# Substitutions in a nanobody against ribosomal protein uS15

A leucine on a target helix, flanked by polar and basic side chains, was the most distinctive residue of this site. The target was bacterial uS15, a protein of the small ribosomal subunit, and the binder was a 122-residue nanobody. Every structure and binding outcome here came from prediction, and none was measured experimentally.

Target sequence: MELDPVVTDSRKQQTIKEFQTKEGDSGSVEVQVALLTGRINQITEHLRTHPKDKHSQHGLLRLVGQRRRLLRYLGQEDVGRYRSLITRLGLRR

Starting nanobody: QVQLQESGGGLVQAGGSLRLSCAASGNLSNTVLMGWYRQAPGKEREFVAGILPGGNTNYADSVKGRFTISRDNAKNTVYLQMNSLKPEDTAVYYCAVGKLPPSRGGRLSVYWGQGTQVTVSS

Predicted structure:
């Protein structure tokens, strides 16, 4: 069995299903934050073994900023959804 | 627990310079990124500059050649030297520190400062 983009897409679809607020909702803040968190964790583990990888660091820095923006937006719109999302993802603030 | 204190913001004319400082205290073990972000009114918070513990730096394209990030390990302080400032650099600037968990299997912990205002007038 070849490993290819299909495996990556399956993880994205699973995250979408888990965090969607309704069927077909792939663009909600919860879904976006969950997808960003997965990518952040993936790059974080990569940097453990490649601590000098400048491109991965750049990507990590950008994703951290994007996630922070979305979380602040959600907290302003709906504190309950924000707190639920933070708990589900094991995040602070 | 990491605490971050930004300073050095203020009002400056276009073409001018400012130097921001971010003093970090607390447990800084396993720090993997330190950097600056900014947020202008009505805009998204964006990455500005970052520095790895080993000294490698990264910059957003919009600030390359004008901004320089550096750190003083003895003081646990990160600096952002901002030259040739433009009105579009007006924003609240935030310091951030990211820590890896010990060994493996954990998630990145990100700590943020309170922000310092930079205003560039024409």
């Amino acid at each position: 069995m070849e490993l290819d983009p299909v495996v990556t897409d399956s993880r994205k679809q699973q995250t979408i299903k888990e965090f969607q607020t309704k069927e077909g909702d792939s663009g909600s803040v919860e879904v976006q934050v969950a997808l960003l968190t997965g990518r952040i964790n993936q790059i974080t583990e990569h940097l453990r073994t490649h601590p000098k990888d400048k491109h991965s660091q750049h990507g990590l820095l950008r994703l951290v900023g994007q996630r922070r923006r979305l979380l602040r937006y959600l907290g302003q719109e709906d504190v309950g959804r924000y707190r639920s999302l933070i708990t589900r993802l094991g995040l602070r603030r | 627990q990491v605490q971050l204190q930004e300073s050095g913001g203020g009002l400056v004319q276009a073409g001018g310079s400012l130097r921001l400082s971010c003093a970090a205290s607390g447990n800084l073990s396993n720090t993997v990124l330190m950097g600056w972000y900014r947020q202008a009114p009505g805009k998204e918070r964006e990455f500005v500059a970052g520095i790895l513990p080993g000294g490698n730096t990264n910059y957003a394209d919009s600030v390359k050649g004008r901004f320089t990030i550096s750190r003083d390990n003895a003081k646990n302080t990160v600096y952002l030297q901002m030259n040739s400032l433009k009105p579009e650099d007006t924003a609240v600037y935030y310091c951030a520190v990211g820590k890896l968990p010990p060994s493996r299997g954990g998630r990145l912990s990100v700590y943020w400062g309170q922000g310092t205002q930079v205003t560039v007038s024409s």

Residues were numbered sequentially along each chain, without an antibody scheme. That leucine, target L61, initially met binder L33, Y37 and F47. From CDR3, binder L100 lay against target T44 and R48, and binder L108 against T44 and L60. Each candidate was made from the running best and compared with it. All substitutions were in the binder.

## S109Y

S109Y was predicted to be deleterious. This CDR3 serine had no lasting target contact, and the tyrosine candidate could not be placed reliably, so contacts did not explain the loss.

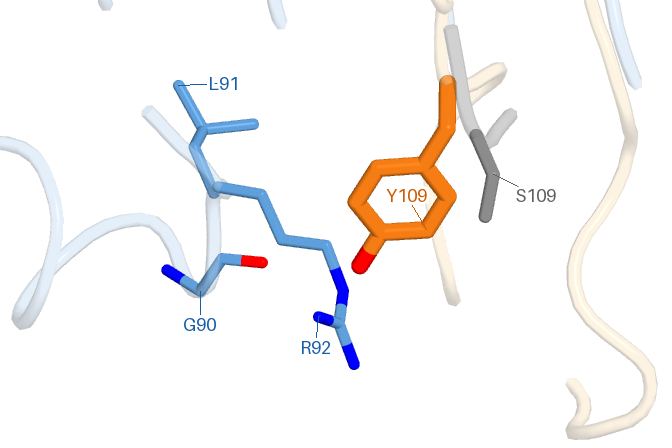
S109Y overlaid on the earlier pose near target G90, L91 and R92, with the old side chain gray, the new one orange and target residues blue. Each close-up shows one of several predicted models, with close polar atoms joined by dashes; only those that persist from model to model count as bonds in the text.

## G50L/L108T

With G50L/L108T, predicted affinity decreased. G50 in CDR2 had grazed target L61, and L108 had rested on target T44 and L60. No dependable pose emerged. Crowding at 50 or lost hydrophobic surface at 108 could have been responsible.

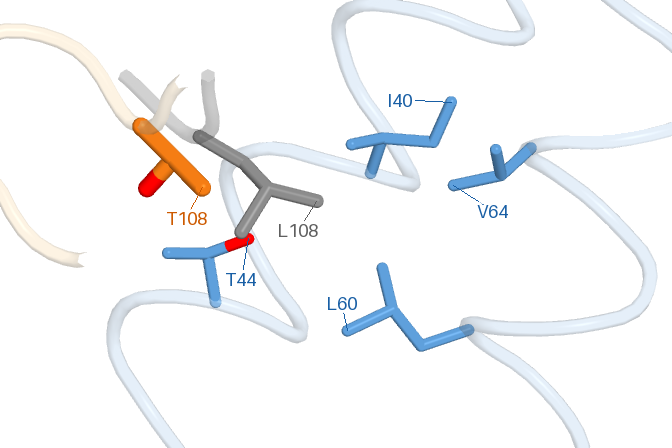
L108T overlaid on the earlier pose, with target I40, T44, L60 and V64.

## Y59G/P101G

Y59G/P101G was predicted to be neutral and was not kept. The pose shifted. In CDR2, G59 brushed target H58, where the tyrosine had made no steady contact, while CDR3 position 101 still just reached target R48. Neither original side chain seemed essential.

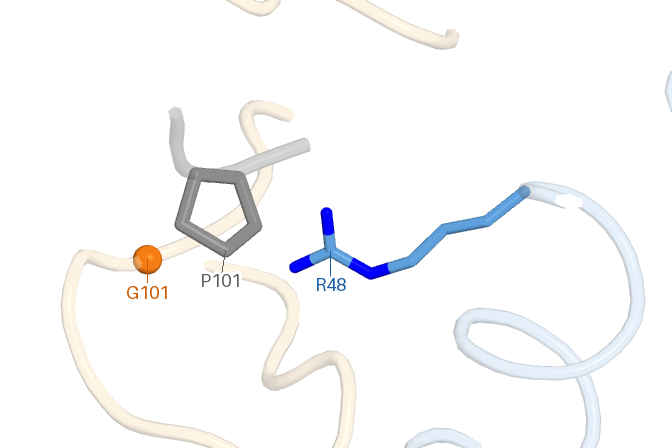
P101G beside target R48.

## G105Y/L108Q

The modelled interaction got weaker with G105Y/L108Q. A bulky ring replaced a CDR3 glycine at the edge of target E45, and a polar amide replaced the leucine over target T44 and L60. The pose became uncertain, and the two effects could not be separated.

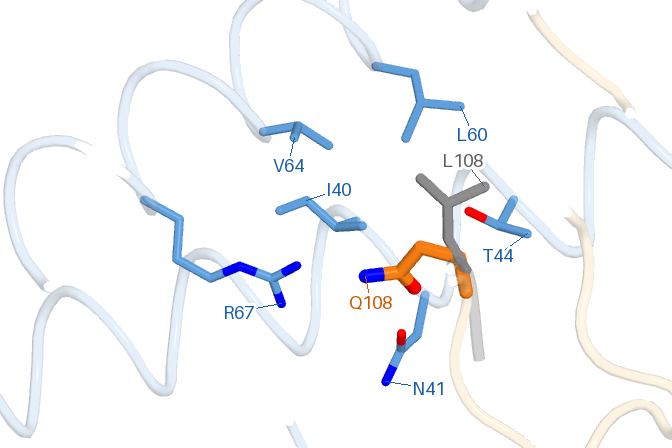
L108Q with target I40, N41, T44, L60, V64 and R67.

## L100S/L108K

The predicted effect of L100S/L108K was negative. Both CDR3 leucines that had covered target T44 became polar, and no convincing complex formed in the model. Burying a lysine near target L60 would plausibly have been costly.

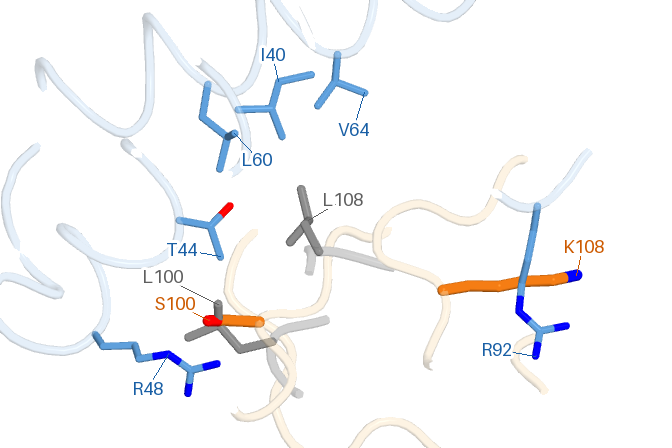
L100S/L108K overlaid on the earlier pose, with target I40, T44, R48, L60, V64 and R92.

## N58G/G106L

N58G/G106L lowered predicted affinity and left the pose unresolved. N58 in CDR2 had leaned against target H58, whereas G106 in CDR3 had no regular partner. Losing the asparagine's contact or restricting the loop might have mattered.

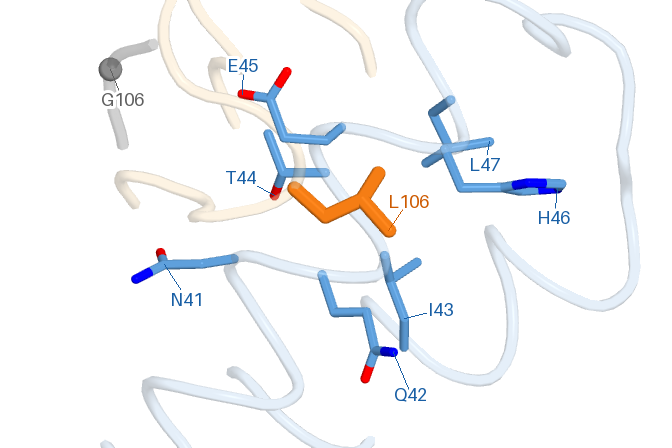
G106L overlaid on the earlier pose, with target residues N41 through L47.

## S103V/G105D

S103V/G105D was predicted to be deleterious. These CDR3 positions had lightly touched target R48 and E45, respectively, and the candidate had no trustworthy pose. Aspartate might have repelled E45, or branched valine might have constrained the turn.

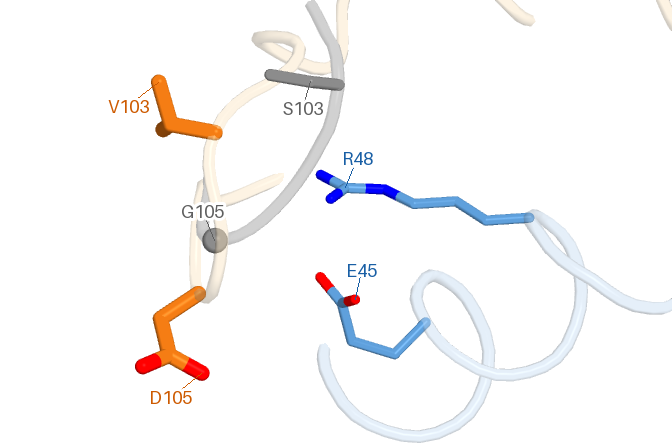
S103V/G105D with target E45 and R48.

## P102S/S103G

Predicted affinity increased with P102S/S103G, which became the running best. Both CDR3 residues had only skimmed target R48. Now S102 had no steady contact, but the backbone of G103 hydrogen-bonded to R48, while binder L108 lost contact with target L60. A more flexible turn may have allowed the new bond, though neither substitution was tested alone.

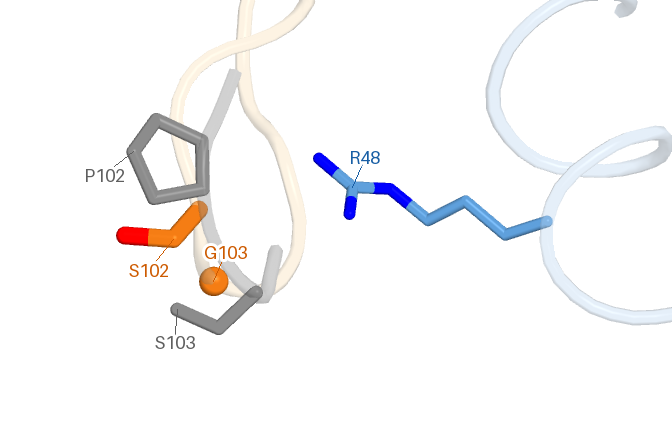
P102S/S103G beside target R48.

## G50H/G54V

G50H/G54V had a large negative predicted effect. In CDR2, G50 had sat just within reach of target L61, and G54 had no consistent contact. The candidate could not be positioned with confidence, perhaps because the loop needed glycine's small size or backbone freedom.

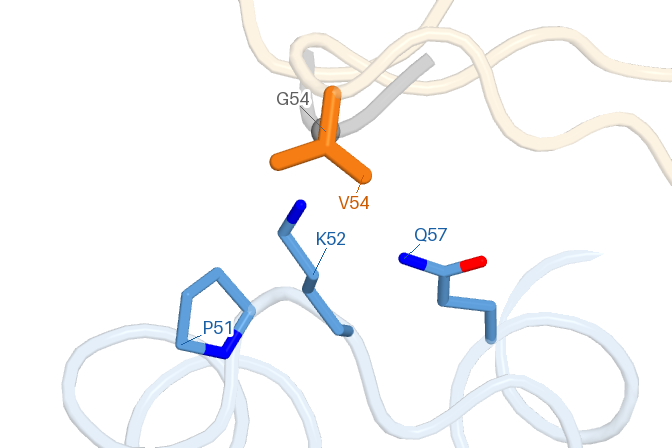
G54V overlaid on the earlier pose, with target P51, K52 and Q57.

## V32L

V32L was predicted to be beneficial and was carried forward. The CDR1 valine had made no steady contact, but the longer leucine just reached target T44 and L60. Binder L52 also gained contact with target L61. The extra carbon probably helped fill the edge of this hydrophobic patch.

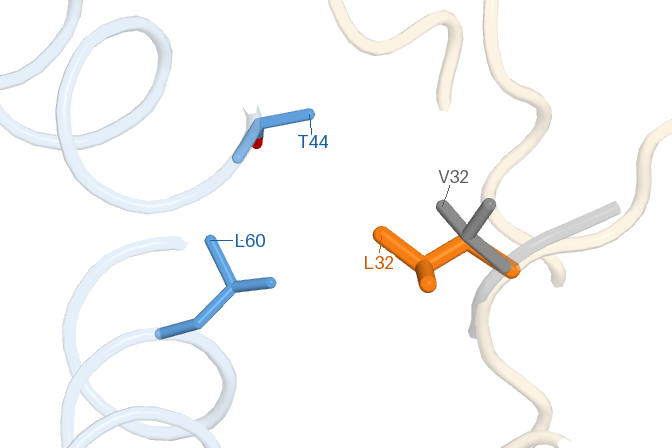
V32L with target T44 and L60.

## L108F/Y111F

The modelled interaction got much weaker with L108F/Y111F. In the running best, L108 lay against target I40 and L60, and Y111, also in CDR3, against target R92. No reliable pose remained even though the substitutions were conservative, suggesting that leucine's shape or tyrosine's hydroxyl mattered.

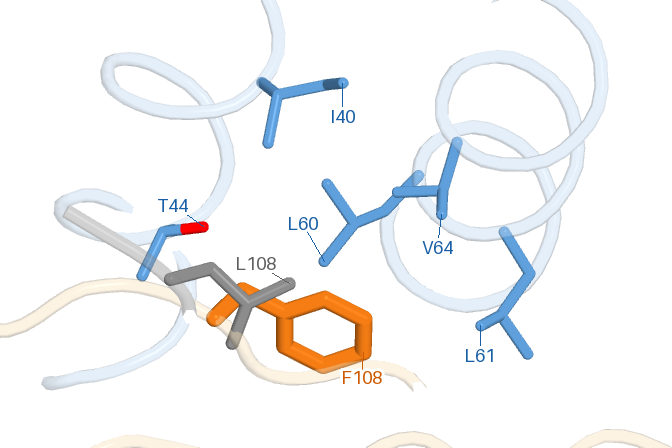
L108F with target I40, T44, L60, L61 and V64.

## L100F/G105Y

L100F/G105Y sharply decreased predicted affinity. F100 kept the leucine's contact with target R48 and added T44, while Y105 still only grazed target E45. However, the pose shifted, separating binder F47 from target R62 and binder N58 from target H58. The added bulk may have gained local contact at the expense of fit elsewhere.

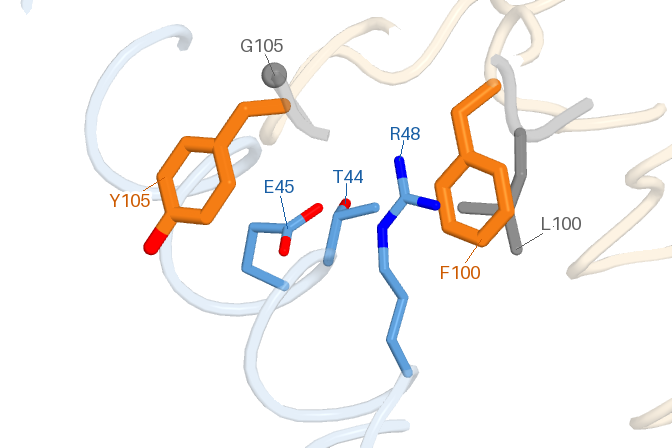
L100F/G105Y with target T44, E45 and R48.

## N56F/L108G

N56F/L108G was predicted to be strongly deleterious. The nanobody adopted a different pose. CDR2 position 56 moved from the fringe of target P51, K52 and Q57 onto R39, and position 108 left target I40 and L60 for a faint contact with Y73. Removing the leucine may have released an anchor, although the new phenylalanine could also have contributed.

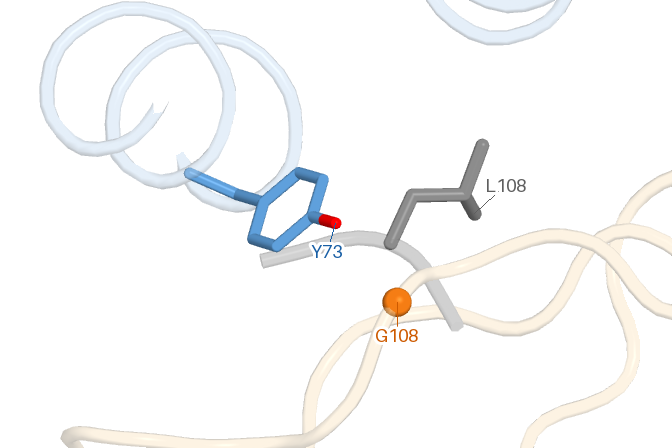
L108G near target Y73, with the old binder overlaid on the new pose.

## N58E/G103S

Predicted affinity fell steeply with N58E/G103S. N58 had hydrogen-bonded to target Q57 and lain against H58 and L61, while the G103 backbone had bonded to target R48. Both interactions were put at risk together, and the pose became uncertain.

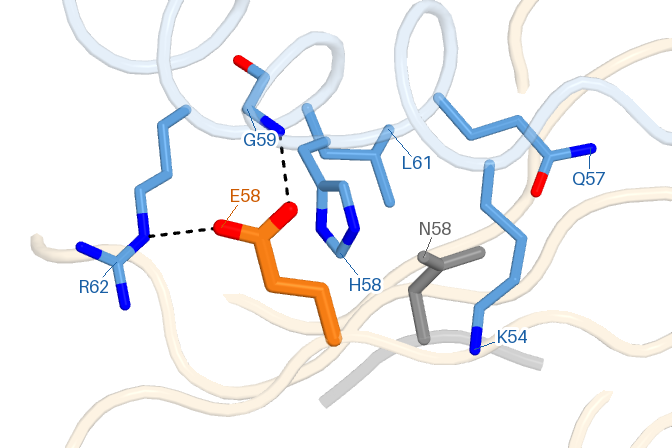
N58E with target K54, Q57, H58, G59, L61 and R62.

## L52R/Y111V

The predicted effect of L52R/Y111V was strongly negative, with no credible pose. L52 in CDR2 had covered target Q57 and L61, a poor place to bury charge. Valine at 111 also removed the ring that had lain against target R92, so either could have been responsible.

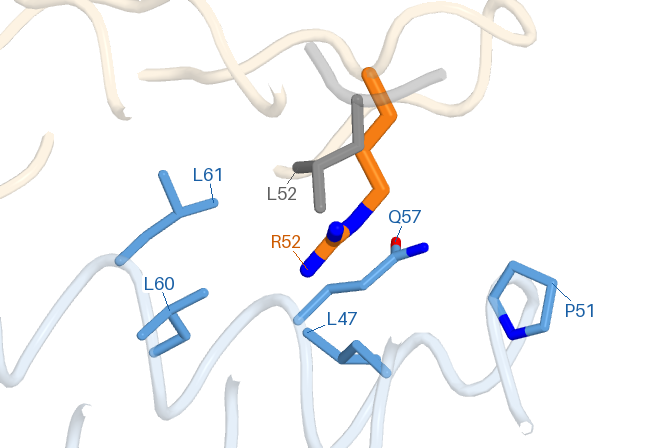
L52R overlaid on the earlier pose, with target L47, P51, Q57, L60 and L61.

## N58G

N58G alone made the modelled interaction far weaker, and no pose could be trusted. Glycine had no side chain to bond with target Q57 or cover H58 and L61. This isolated position 58 as important and suggested that it had contributed to the earlier N58G/G106L loss.

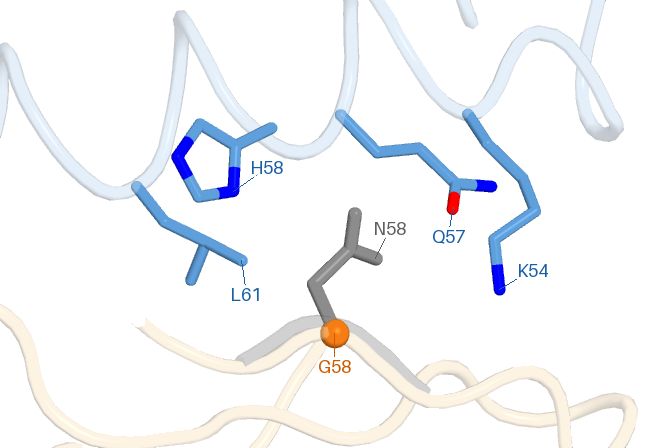
N58G overlaid on the earlier pose, with target K54, Q57, H58 and L61.

## L52F/N58R

L52F/N58R was predicted to be beneficial and became the running best. F52 retained contact with target Q57 and L61. R58 kept the asparagine's partners, including the Q57 hydrogen bond, and extended to target K54 despite their like charges. Binder T57 lost its backbone hydrogen bond to K54. The larger side chains may together have covered the helix well enough to offset these costs.

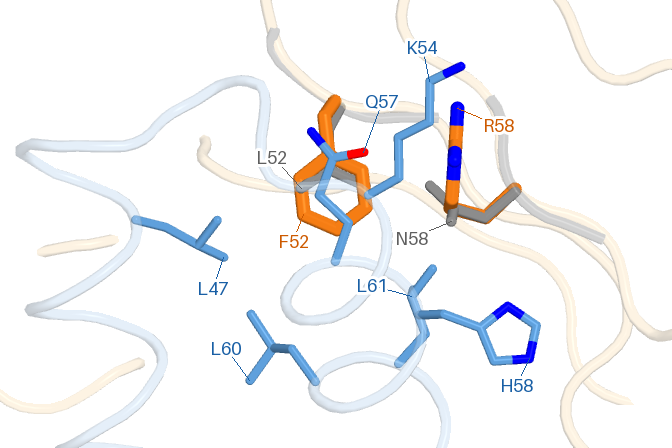
L52F/N58R with target L47, K54, Q57, H58, L60 and L61.

## G50L/L100E

The modelled interaction got much weaker with G50L/L100E. G50 had lain at the margin of target L61, and L100 had rested on target T44 and R48. Glutamate might have paired with R48, but no dependable pose emerged. Leucine may have lacked room at 50, or the new acid may have sat too near target E45.

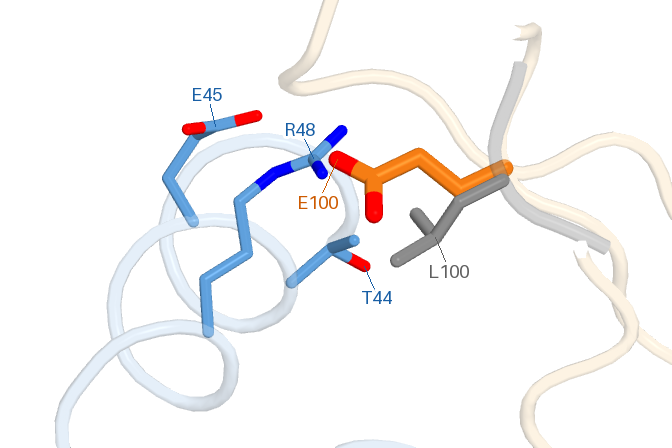
L100E overlaid on the earlier pose, with target T44, E45 and R48.

## R58Y/L100R

Predicted affinity increased with R58Y/L100R, and both substitutions were kept. Y58 preserved the contacts with target K54, Q57, H58 and L61, including the Q57 hydrogen bond, without the repulsion from K54. Binder N56 gained a hydrogen bond to Q57, while binder F47 lost contact with H58. R100 gave up the leucine's packing against target T44 and R48 and put like charge near R48. The chemistry pointed to the tyrosine as the source of the gain, but neither substitution was tested alone.

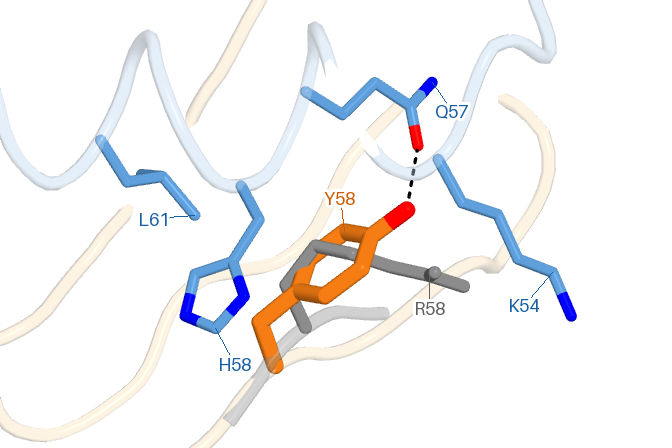
R58Y with target K54, Q57, H58 and L61.

## The final design

The best design overall carried V32L/L52F/N58Y/L100R/P102S/S103G. Its predicted affinity was far higher than the starting nanobody's, and its interface was modelled with confidence.

Final nanobody: QVQLQESGGGLVQAGGSLRLSCAASGNLSNTLLMGWYRQAPGKEREFVAGIFPGGNTYYADSVKGRFTISRDNAKNTVYLQMNSLKPEDTAVYYCAVGKRPSGRGGRLSVYWGQGTQVTVSS

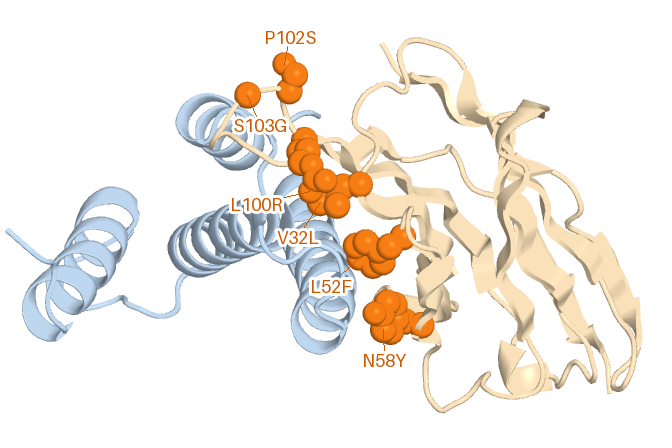
The whole final complex, with the target pale blue, the binder pale orange and side chains that differ from the start as orange spheres.

## What the predictions favored

The predictions favored hydrophobic and aromatic cover for target L61, supplied by binder L33, F47, F52 and Y58. Position 58 suited a side chain that could both lie along the helix and hydrogen-bond to target Q57, as tyrosine and arginine did. Glycine there was deleterious even alone. In the framework, binder Y37 bonded to the L61 backbone, W112 lay against target V64 and R68, and E44 formed a salt bridge with target R69, though none of these was varied.

In CDR3, the predictions favored leucine at 108, over target I40, T44 and L60, with binder L32 filling in nearby. They also favored tyrosine at 111 against target R92, and glycines at 103 and 105, whose backbones bonded to target R48 and E45. The role of position 100 remained unclear.

The substitutions to avoid were those that replaced L108 or Y111, put charge at 52, or added side chains at G50 or G105. Every such candidate had lower predicted affinity, but each carried a second substitution, so these cautions were less certain than the one against glycine at 58.